Mutating a nanobody against a YodL-like protein

The target is a YodL-like protein from Bacillus coahuilensis, or possibly one domain of it, with this sequence: MWEKVAQKTFFEYELTLYQTEQFGDKKGYQLVHRDTILGSTHDFALEVLYKMLNVQDSIPADYKGRYVSTGDIVQIDEGRKGSTFYRLEVGGWNRINRIHLR

The site combines a stretch of strand, whose backbone is open to hydrogen bonding, with a largely hydrophobic helix face. The binder is a nanobody that starts from this sequence: EVQLAESGGGLVEPGGSLRLSCAASGRTSNIIQIGWGRQAPGKQRELVATIYRKGLEVYVDSVKGRFTISRDNAKNTVYLQMNSLKPEDTAVYYCNALEKIGPGKTEVSWGQGTQVTVSS

Predicted starting complex, target first:
Amino acid sequence: MWEKVAQKTFFEYELTLYQTEQFGDKKGYQLVHRDTILGSTHDFALEVLYKMLNVQDSIPADYKGRYVSTGDIVQIDEGRKGSTFYRLEVGGWNRINRIHLR
Amino acid sequence: EVQLAESGGGLVEPGGSLRLSCAASGRTSNIIQIGWGRQAPGKQRELVATIYRKGLEVYVDSVKGRFTISRDNAKNTVYLQMNSLKPEDTAVYYCNALEKIGPGKTEVSWGQGTQVTVSS
Repeated sequence: MWEKVAQKTFFEYELTLYQTEQFGDKKGYQLVHRDTILGSTHDFALEVLYKMLNVQDSIPADYKGRYVSTGDIVQIDEGRKGSTFYRLEVGGWNRINRIHLR
Repeated sequence: EVQLAESGGGLVEPGGSLRLSCAASGRTSNIIQIGWGRQAPGKQRELVATIYRKGLEVYVDSVKGRFTISRDNAKNTVYLQMNSLKPEDTAVYYCNALEKIGPGKTEVSWGQGTQVTVSS
């Protein structure tokens, strides 16, 4: 079967969450959280981060940000593969250009 | 280093249940994610269910509602309760852990696996 193709299916994603000072701002993003998540896809990693920071019992004690909501930006760093940026919008996370991280 | 030892696999009929166990030993205090993956014959290893940090449980869609992951911290053991098993659940199930080993550094550990076969 596919045993001939040795490809990684689990990745250590480094996620960095950015939020503006106030909800609704369009610029002034600041790093509010960074974490590593083992997963197979960006969507899974984003789901873990979103749930962790929107379920009160799961929120780290030192987290100082808001609940994750529309407008927030996540950078997923995959080392030499580079980074991909997502913004939470109505309907989910959408890939965006780094230039929008202002 | 973290060592992971799986048990509880076996042969079961469709609709049946199995409970997998993963005993974690060694340096376990810095585990930030622990869970289960599986690999069916000729397929890539895939995520099944995981516990993240303070106990956040996340499942892949194909097992939601049928599988339950849980943890007994006193025993350093993670369980996977598998109900309503289907032939497509047939795979080797591997325990996995993500450990923080230094600033900005992590390490993934995998167990040797336990076979689950669902067949009539």

Numbering runs sequentially along each chain and follows no antibody scheme. On the target, the strand side includes D35 through L38 and nearby E12, while the helix presents F44, V48, K51 and M52. All structures, and all judgments that binding rises, falls or holds, are computed rather than measured. Each mutant is made from and compared with the incumbent, the best design so far.

For L98V, in the binder's CDR3 loop, the predicted change in binding is a large decrease. L98 rests against target E12, T36, I37 and L38, whereas the mutant has no reliable placement on the target. Valine is shorter and branches nearer the backbone, so it probably cannot cover the same patch.

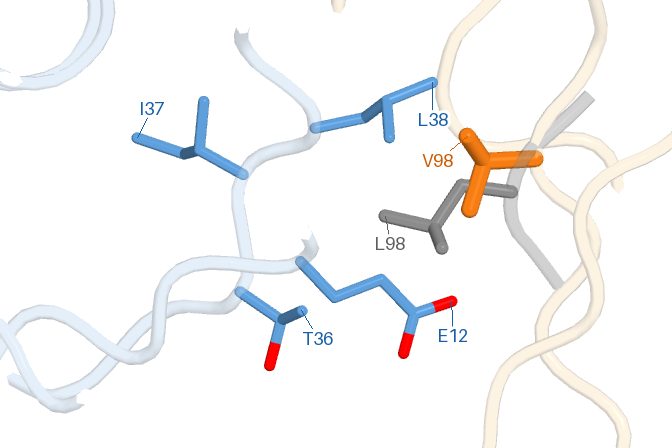
L98V near target E12, T36, I37 and L38, with the old side chain gray, the new one orange and target residues blue. Throughout, dashed lines are the polar contacts of just the one model drawn; the text follows the consensus of the predictions, so the two can differ.

L56F, in CDR2, makes the binder much less sticky in the prediction. Leucine lies against target V48, K51 and M52. Phenylalanine keeps V48 and K51 but loses M52, and a new contact between binder N96 and target L38 does not compensate. The rigid ring may be too bulky for this part of the helix.

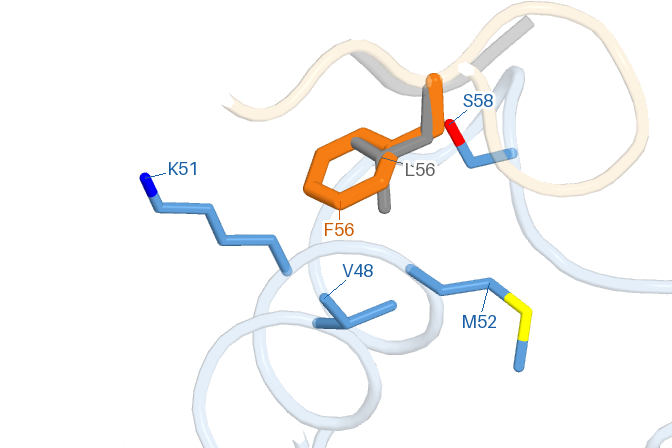
L56F near target V48, K51, M52 and S58.

Under R53E, also in CDR2, predicted binding is severely impaired. R53 forms a salt bridge with target D35, and the mutant gives no dependable complex. Reversing the charge plausibly turns that attraction into repulsion.

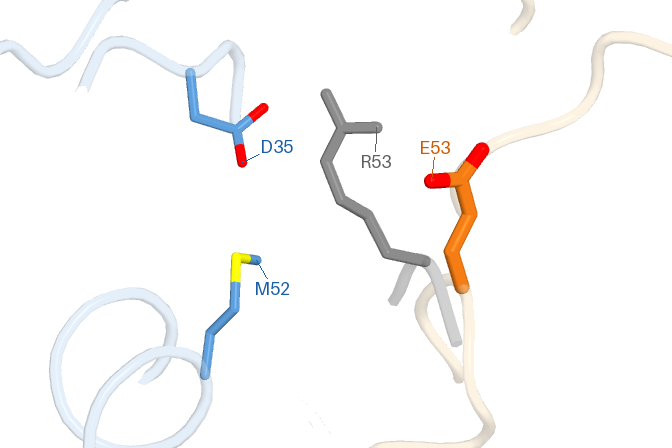
R53E near target D35 and M52.

The R53P mutant shows far poorer predicted binding, and its position on the target is uncertain. Proline cannot pair with target D35, and it also constrains the loop backbone. Both mutations remove the positive charge, which suggests that the salt bridge itself matters.

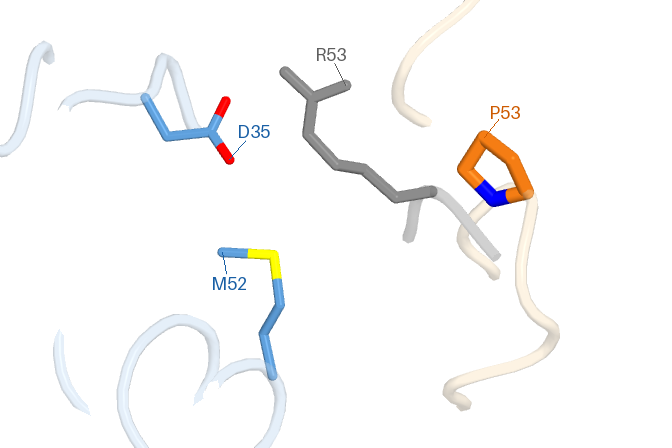
R53P near target D35 and M52.

Y52E with L56I is worth a look, because this CDR2 pair sharply impairs modelled binding. Binder Y52 spans the site, hydrogen bonding to target D35 and the T36 backbone while touching I37, V48 and M52. The mutant has no trustworthy pose to inspect. Replacing that ring with an acid beside target D35 is a likely cause, but the two mutations are not separated here.

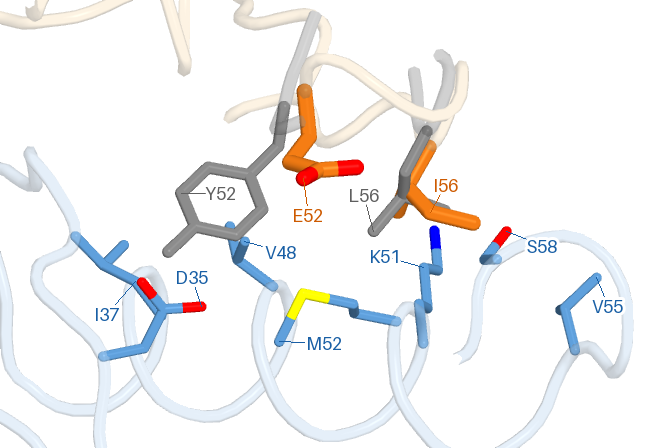
Y52E and L56I near target D35, I37, V48, K51 and M52.

For I32A, in CDR1, the computed change in binding is a decrease. I32 only grazes target T36, and alanine makes no lasting contact. Elsewhere, binder Y52 loses its bond to the target T36 backbone, and binder L56 and L98 lose target V48 and E12 respectively. Gains such as a salt bridge from binder K100 to target D35 fall short. I32 may help by holding other binder residues in position.

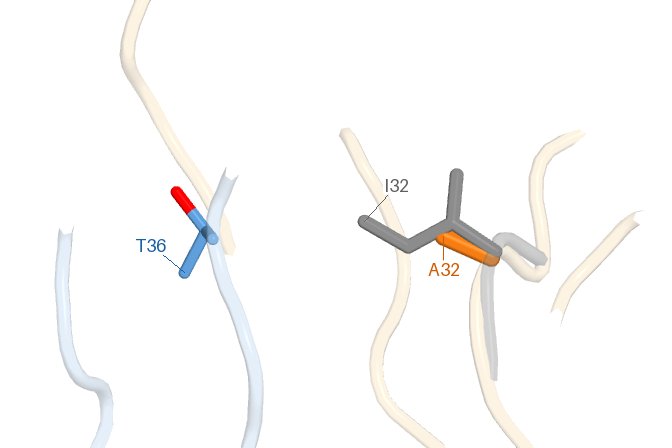
I32A near target T36.

L98N is predicted to leave the binder far less sticky, with no convincing bound arrangement. Asparagine is close to leucine in size but polar, so it is probably a poor partner for the hydrocarbon side chains of target I37 and L38.

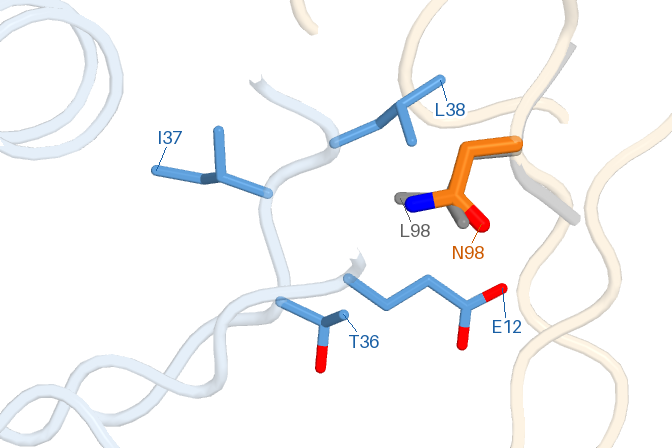
L98N near target E12, T36, I37 and L38.

With V108L, in CDR3, modelled binding is impaired. Valine touches target E12 and L38, while leucine keeps only L38. Contacts also shift farther away: binder L47 trades target F44 for L38, and binder Y52 loses its hydrogen bond to target D35. The larger side chain may nudge the whole nanobody out of position.

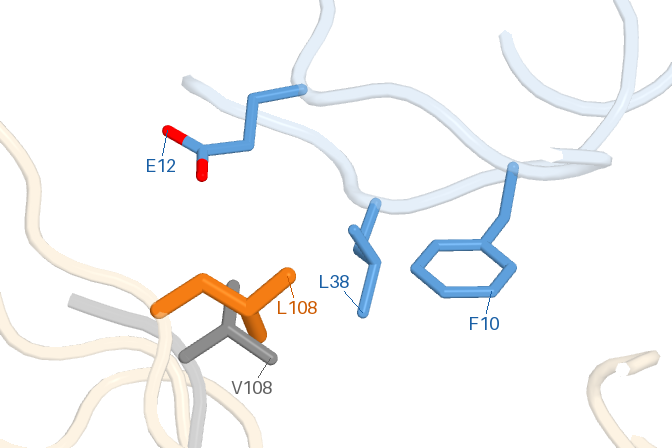
V108L near target F10, E12 and L38.

The double mutant R53H with L98V shows much poorer computed binding and cannot be placed with confidence. Histidine is shorter than arginine and mostly neutral, making it an unlikely substitute in the salt bridge to target D35. L98V is already very costly alone, however, so the share due to R53H is unknown.

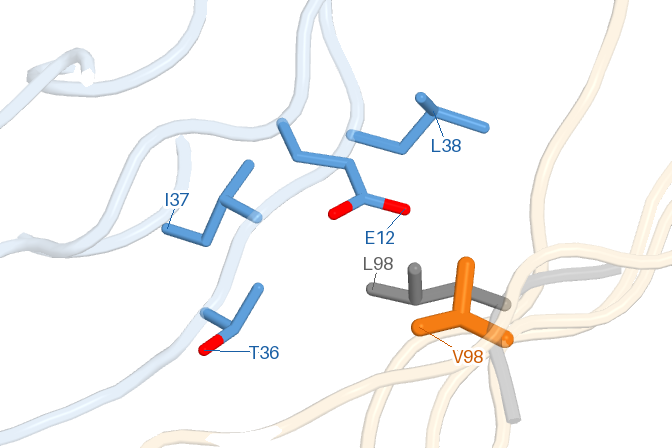
L98V near target E12, T36, I37 and L38.

L98I deserves attention, because it greatly weakens predicted binding although the two side chains have the same atoms. No reliable pose emerges. Taken with valine and asparagine, this suggests that the patch around target I37 and L38 needs leucine's particular shape as well as its hydrophobicity.

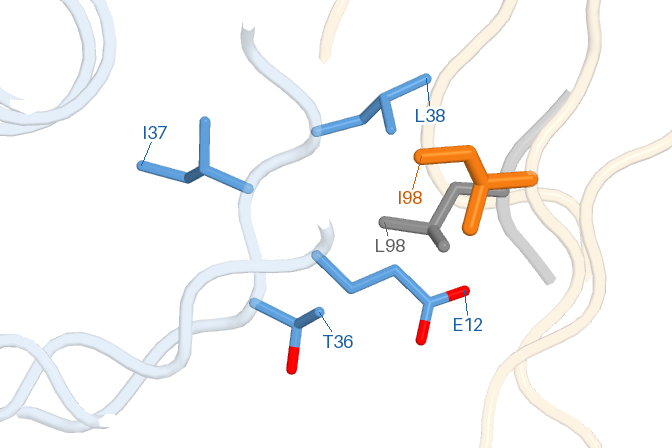
L98I near target E12, T36, I37 and L38.

For T106D, in CDR3, the predicted change in binding is essentially none. Threonine hydrogen bonds to target E12 and leans on T36. Aspartate keeps the T36 contact but puts a negative charge near E12, while binder K100 gains a hydrogen bond to target T36. These effects may roughly cancel. The incumbent keeps T106.

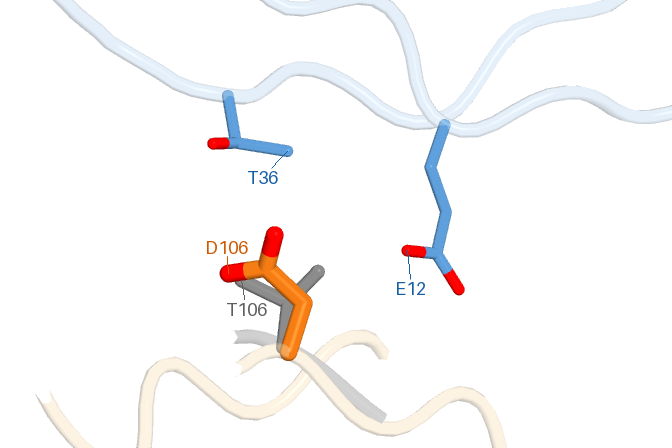
T106D near target E12 and T36.

T106K renders the binder far less sticky in the model. One might expect lysine to pair with target E12, but no such salt bridge appears. It touches and hydrogen bonds to target T36, giving up the bond to E12, and binder L98 loses target I37. Since aspartate is tolerated, the trouble may be lysine's length disturbing the nearby leucine.

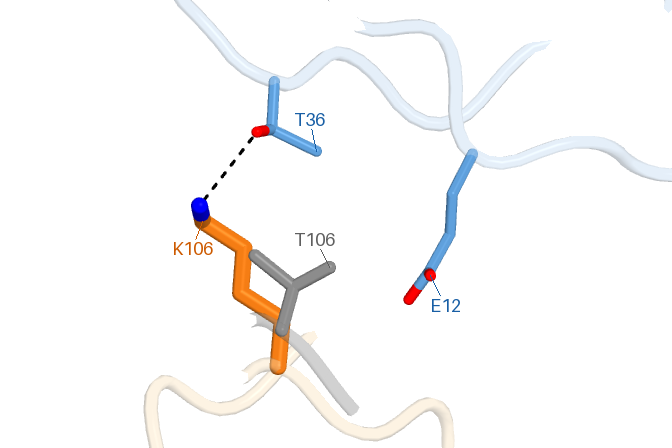
T106K near target E12 and T36.

Under V108A, predicted binding is improved. Alanine gives up target L38 but stays against E12 and adds a hydrogen bond to it through its own backbone. In the binder framework, L47 gains a backbone hydrogen bond to target S40 and V60 meets target F44. Some contacts with target T9 disappear, as does that between binder L56 and target V48. Given the opposite result with leucine, a small residue here probably lets the nanobody settle more comfortably. This mutant replaces the starting design as the incumbent.

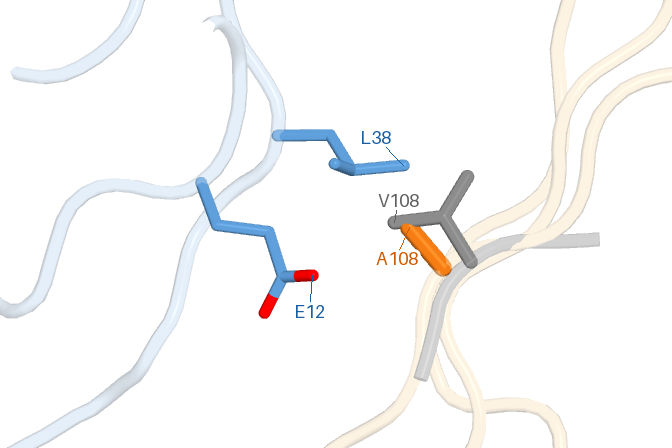
V108A near target E12 and L38.

The mutant combining G55N and L56I, in CDR2, shows better predicted binding. Glycine has no stable contact, whereas N55 hydrogen bonds to target S58. The incumbent's L56 touches target K51 and M52, and isoleucine adds V48 and S58. The backbone of binder E57 also bonds to target K51, although binder K54 loses its bond to the target I59 backbone. The loop seems to fit the helical side better, but neither mutation can be credited alone. Both join V108A in the incumbent.

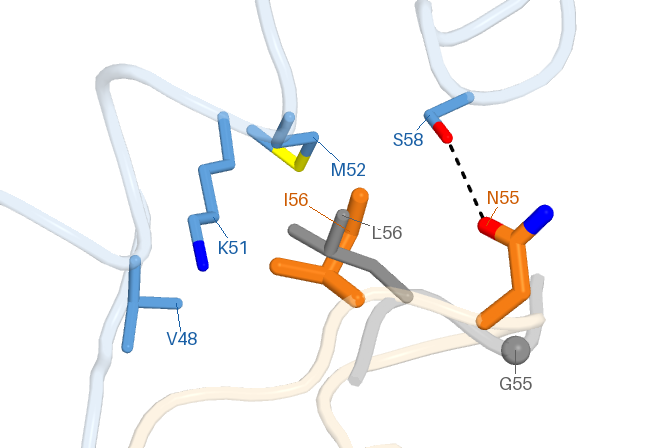
G55N and L56I near target V48, K51, M52 and S58.

Y52H is instructive, because it strongly impairs computed binding. Histidine retains the hydrogen bond to target D35 and the contact with V48, but loses the T36 backbone, I37 and M52. The smaller ring apparently cannot tie strand and helix together as tyrosine does.

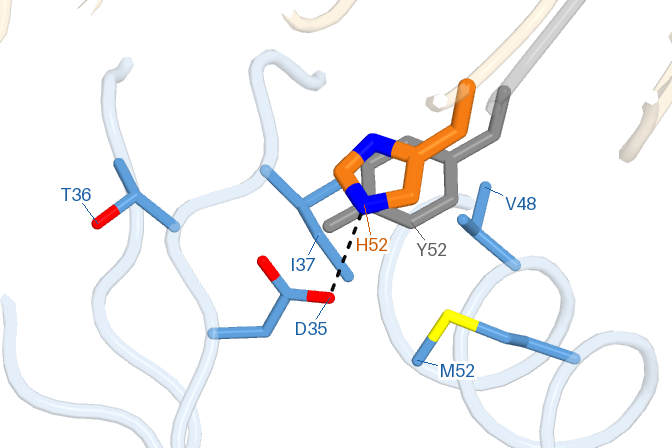
Y52H near target D35, T36, I37, V48 and M52.

For Y52I, the modelled change in binding is a steep decrease. Of tyrosine's partners, isoleucine keeps only target V48, and binder N55 also loses its bond to target S58. Hydrophobicity alone seems insufficient. Every replacement tried at this position lacks tyrosine's combination of a broad ring and a far-reaching hydroxyl.

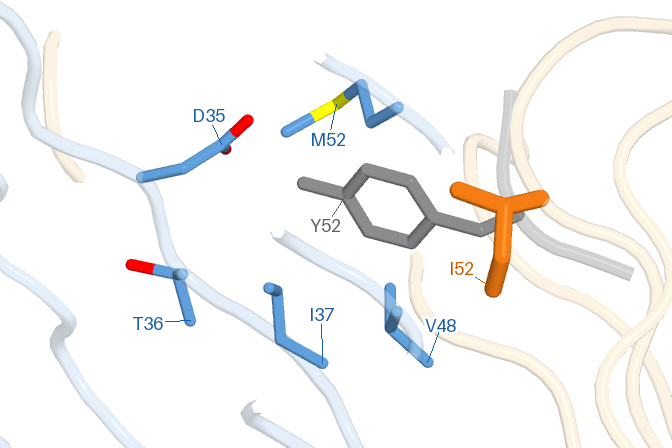
Y52I near target D35, T36, I37, V48 and M52.

I56T is predicted to make the binder stickier. Threonine keeps target K51 and M52 while releasing V48 and S58. Meanwhile, binder Y52 comes to rest against target D35, and binder N96 against target L38. Losing direct contacts does not itself explain a gain, but a smaller, more polar residue may suit the neighborhood of target K51 and leave room for the loop to settle. T56 is carried into the new incumbent.

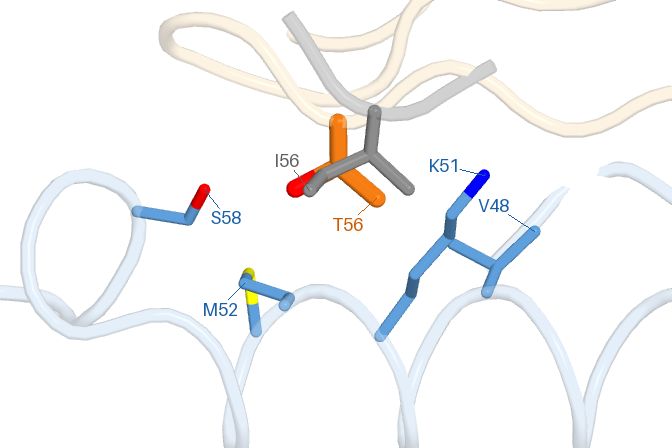
I56T near target V48, K51, M52 and S58.

With T56R, expected binding is heavily impaired. Where threonine sits against target K51 and M52, arginine merely brushes K51 and V55. Binder N55 picks up target M52 but loses its hydrogen bond to S58. As with phenylalanine, bulk is a likely problem, perhaps compounded by a positive charge near target K51.

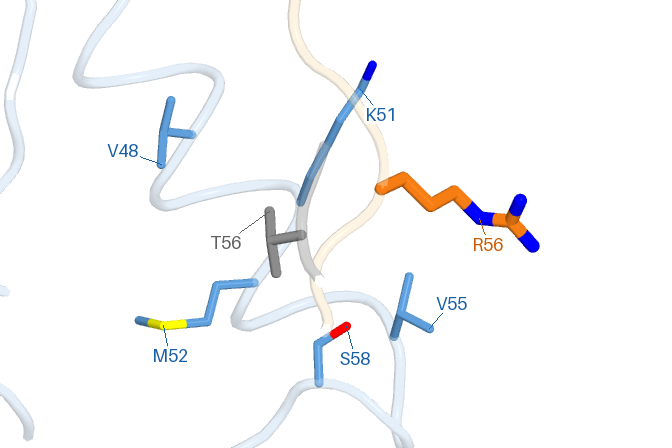
T56R near target V48, K51, M52, V55 and S58.

The mutant pairing N55R and V58K, in CDR2, shows far poorer predicted binding. In the incumbent, N55 hydrogen bonds to target D57 and S58; arginine touches both and forms a salt bridge with D57. Lysine keeps valine's contacts with target F44, E47 and V48 and pairs with E47, but lies near the positive K51. Binder K64 loses its own salt bridge to target E47, and binder L47 loses target L38 and S40. The new charge pairs seem to cost more than they return, though the blame cannot be assigned to either mutation.

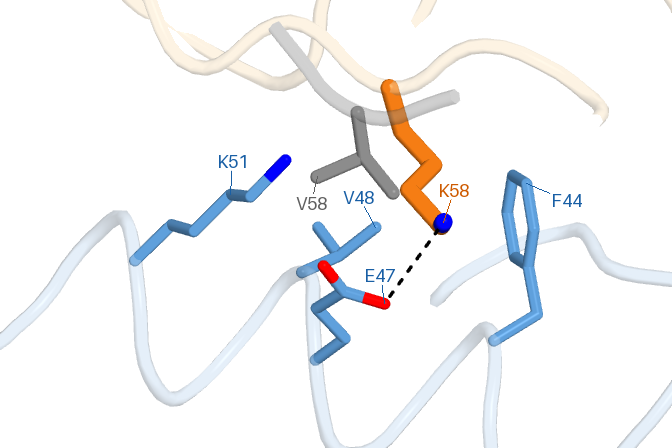
V58K near target F44, E47, V48 and K51.

The best design overall carries G55N, L56T (reached by way of isoleucine) and V108A, and is predicted to bind far better than the start. Its sequence is: EVQLAESGGGLVEPGGSLRLSCAASGRTSNIIQIGWGRQAPGKQRELVATIYRKNTEVYVDSVKGRFTISRDNAKNTVYLQMNSLKPEDTAVYYCNALEKIGPGKTEASWGQGTQVTVSS

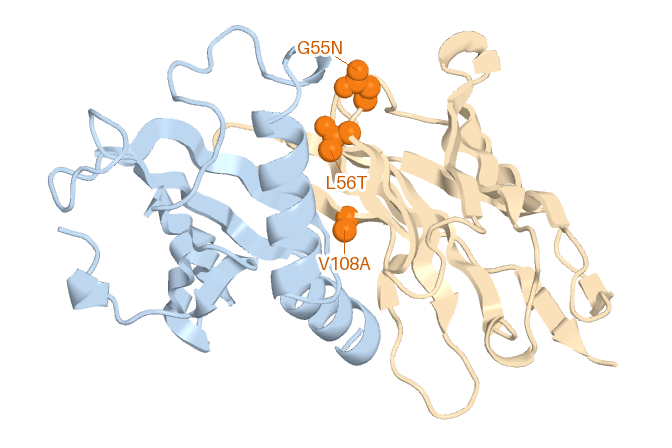
The whole final complex, with the target pale blue, the binder pale orange and side chains that differ from the start as orange spheres.

The predictions favor a binder that holds the target's strand and helix together, and three binder residues appear to carry that interface. Position 52 wants tyrosine, to hydrogen bond with target D35 and the T36 backbone while covering I37, V48 and M52. Position 53 wants arginine opposite target D35. Position 98 wants leucine against target E12 and T36 through L38, where even close relatives fare badly. In the confidently modelled final complex, binder Q33 also bonds to the target L38 backbone, and binder L47, T50 and V58 cover target F44, though none of these is tested alone.

Around that core, the predictions favor compact side chains on the binder: alanine at 108, threonine at 56, and threonine or aspartate at 106. Asparagine at 55 offers hydrogen bonds to target D57 and S58, though its benefit is not isolated, and binder I32 is worth keeping despite its slight contact. They argue against bulky residues at binder positions 56 and 108, and against adding long, positive side chains simply because an acidic target residue lies nearby.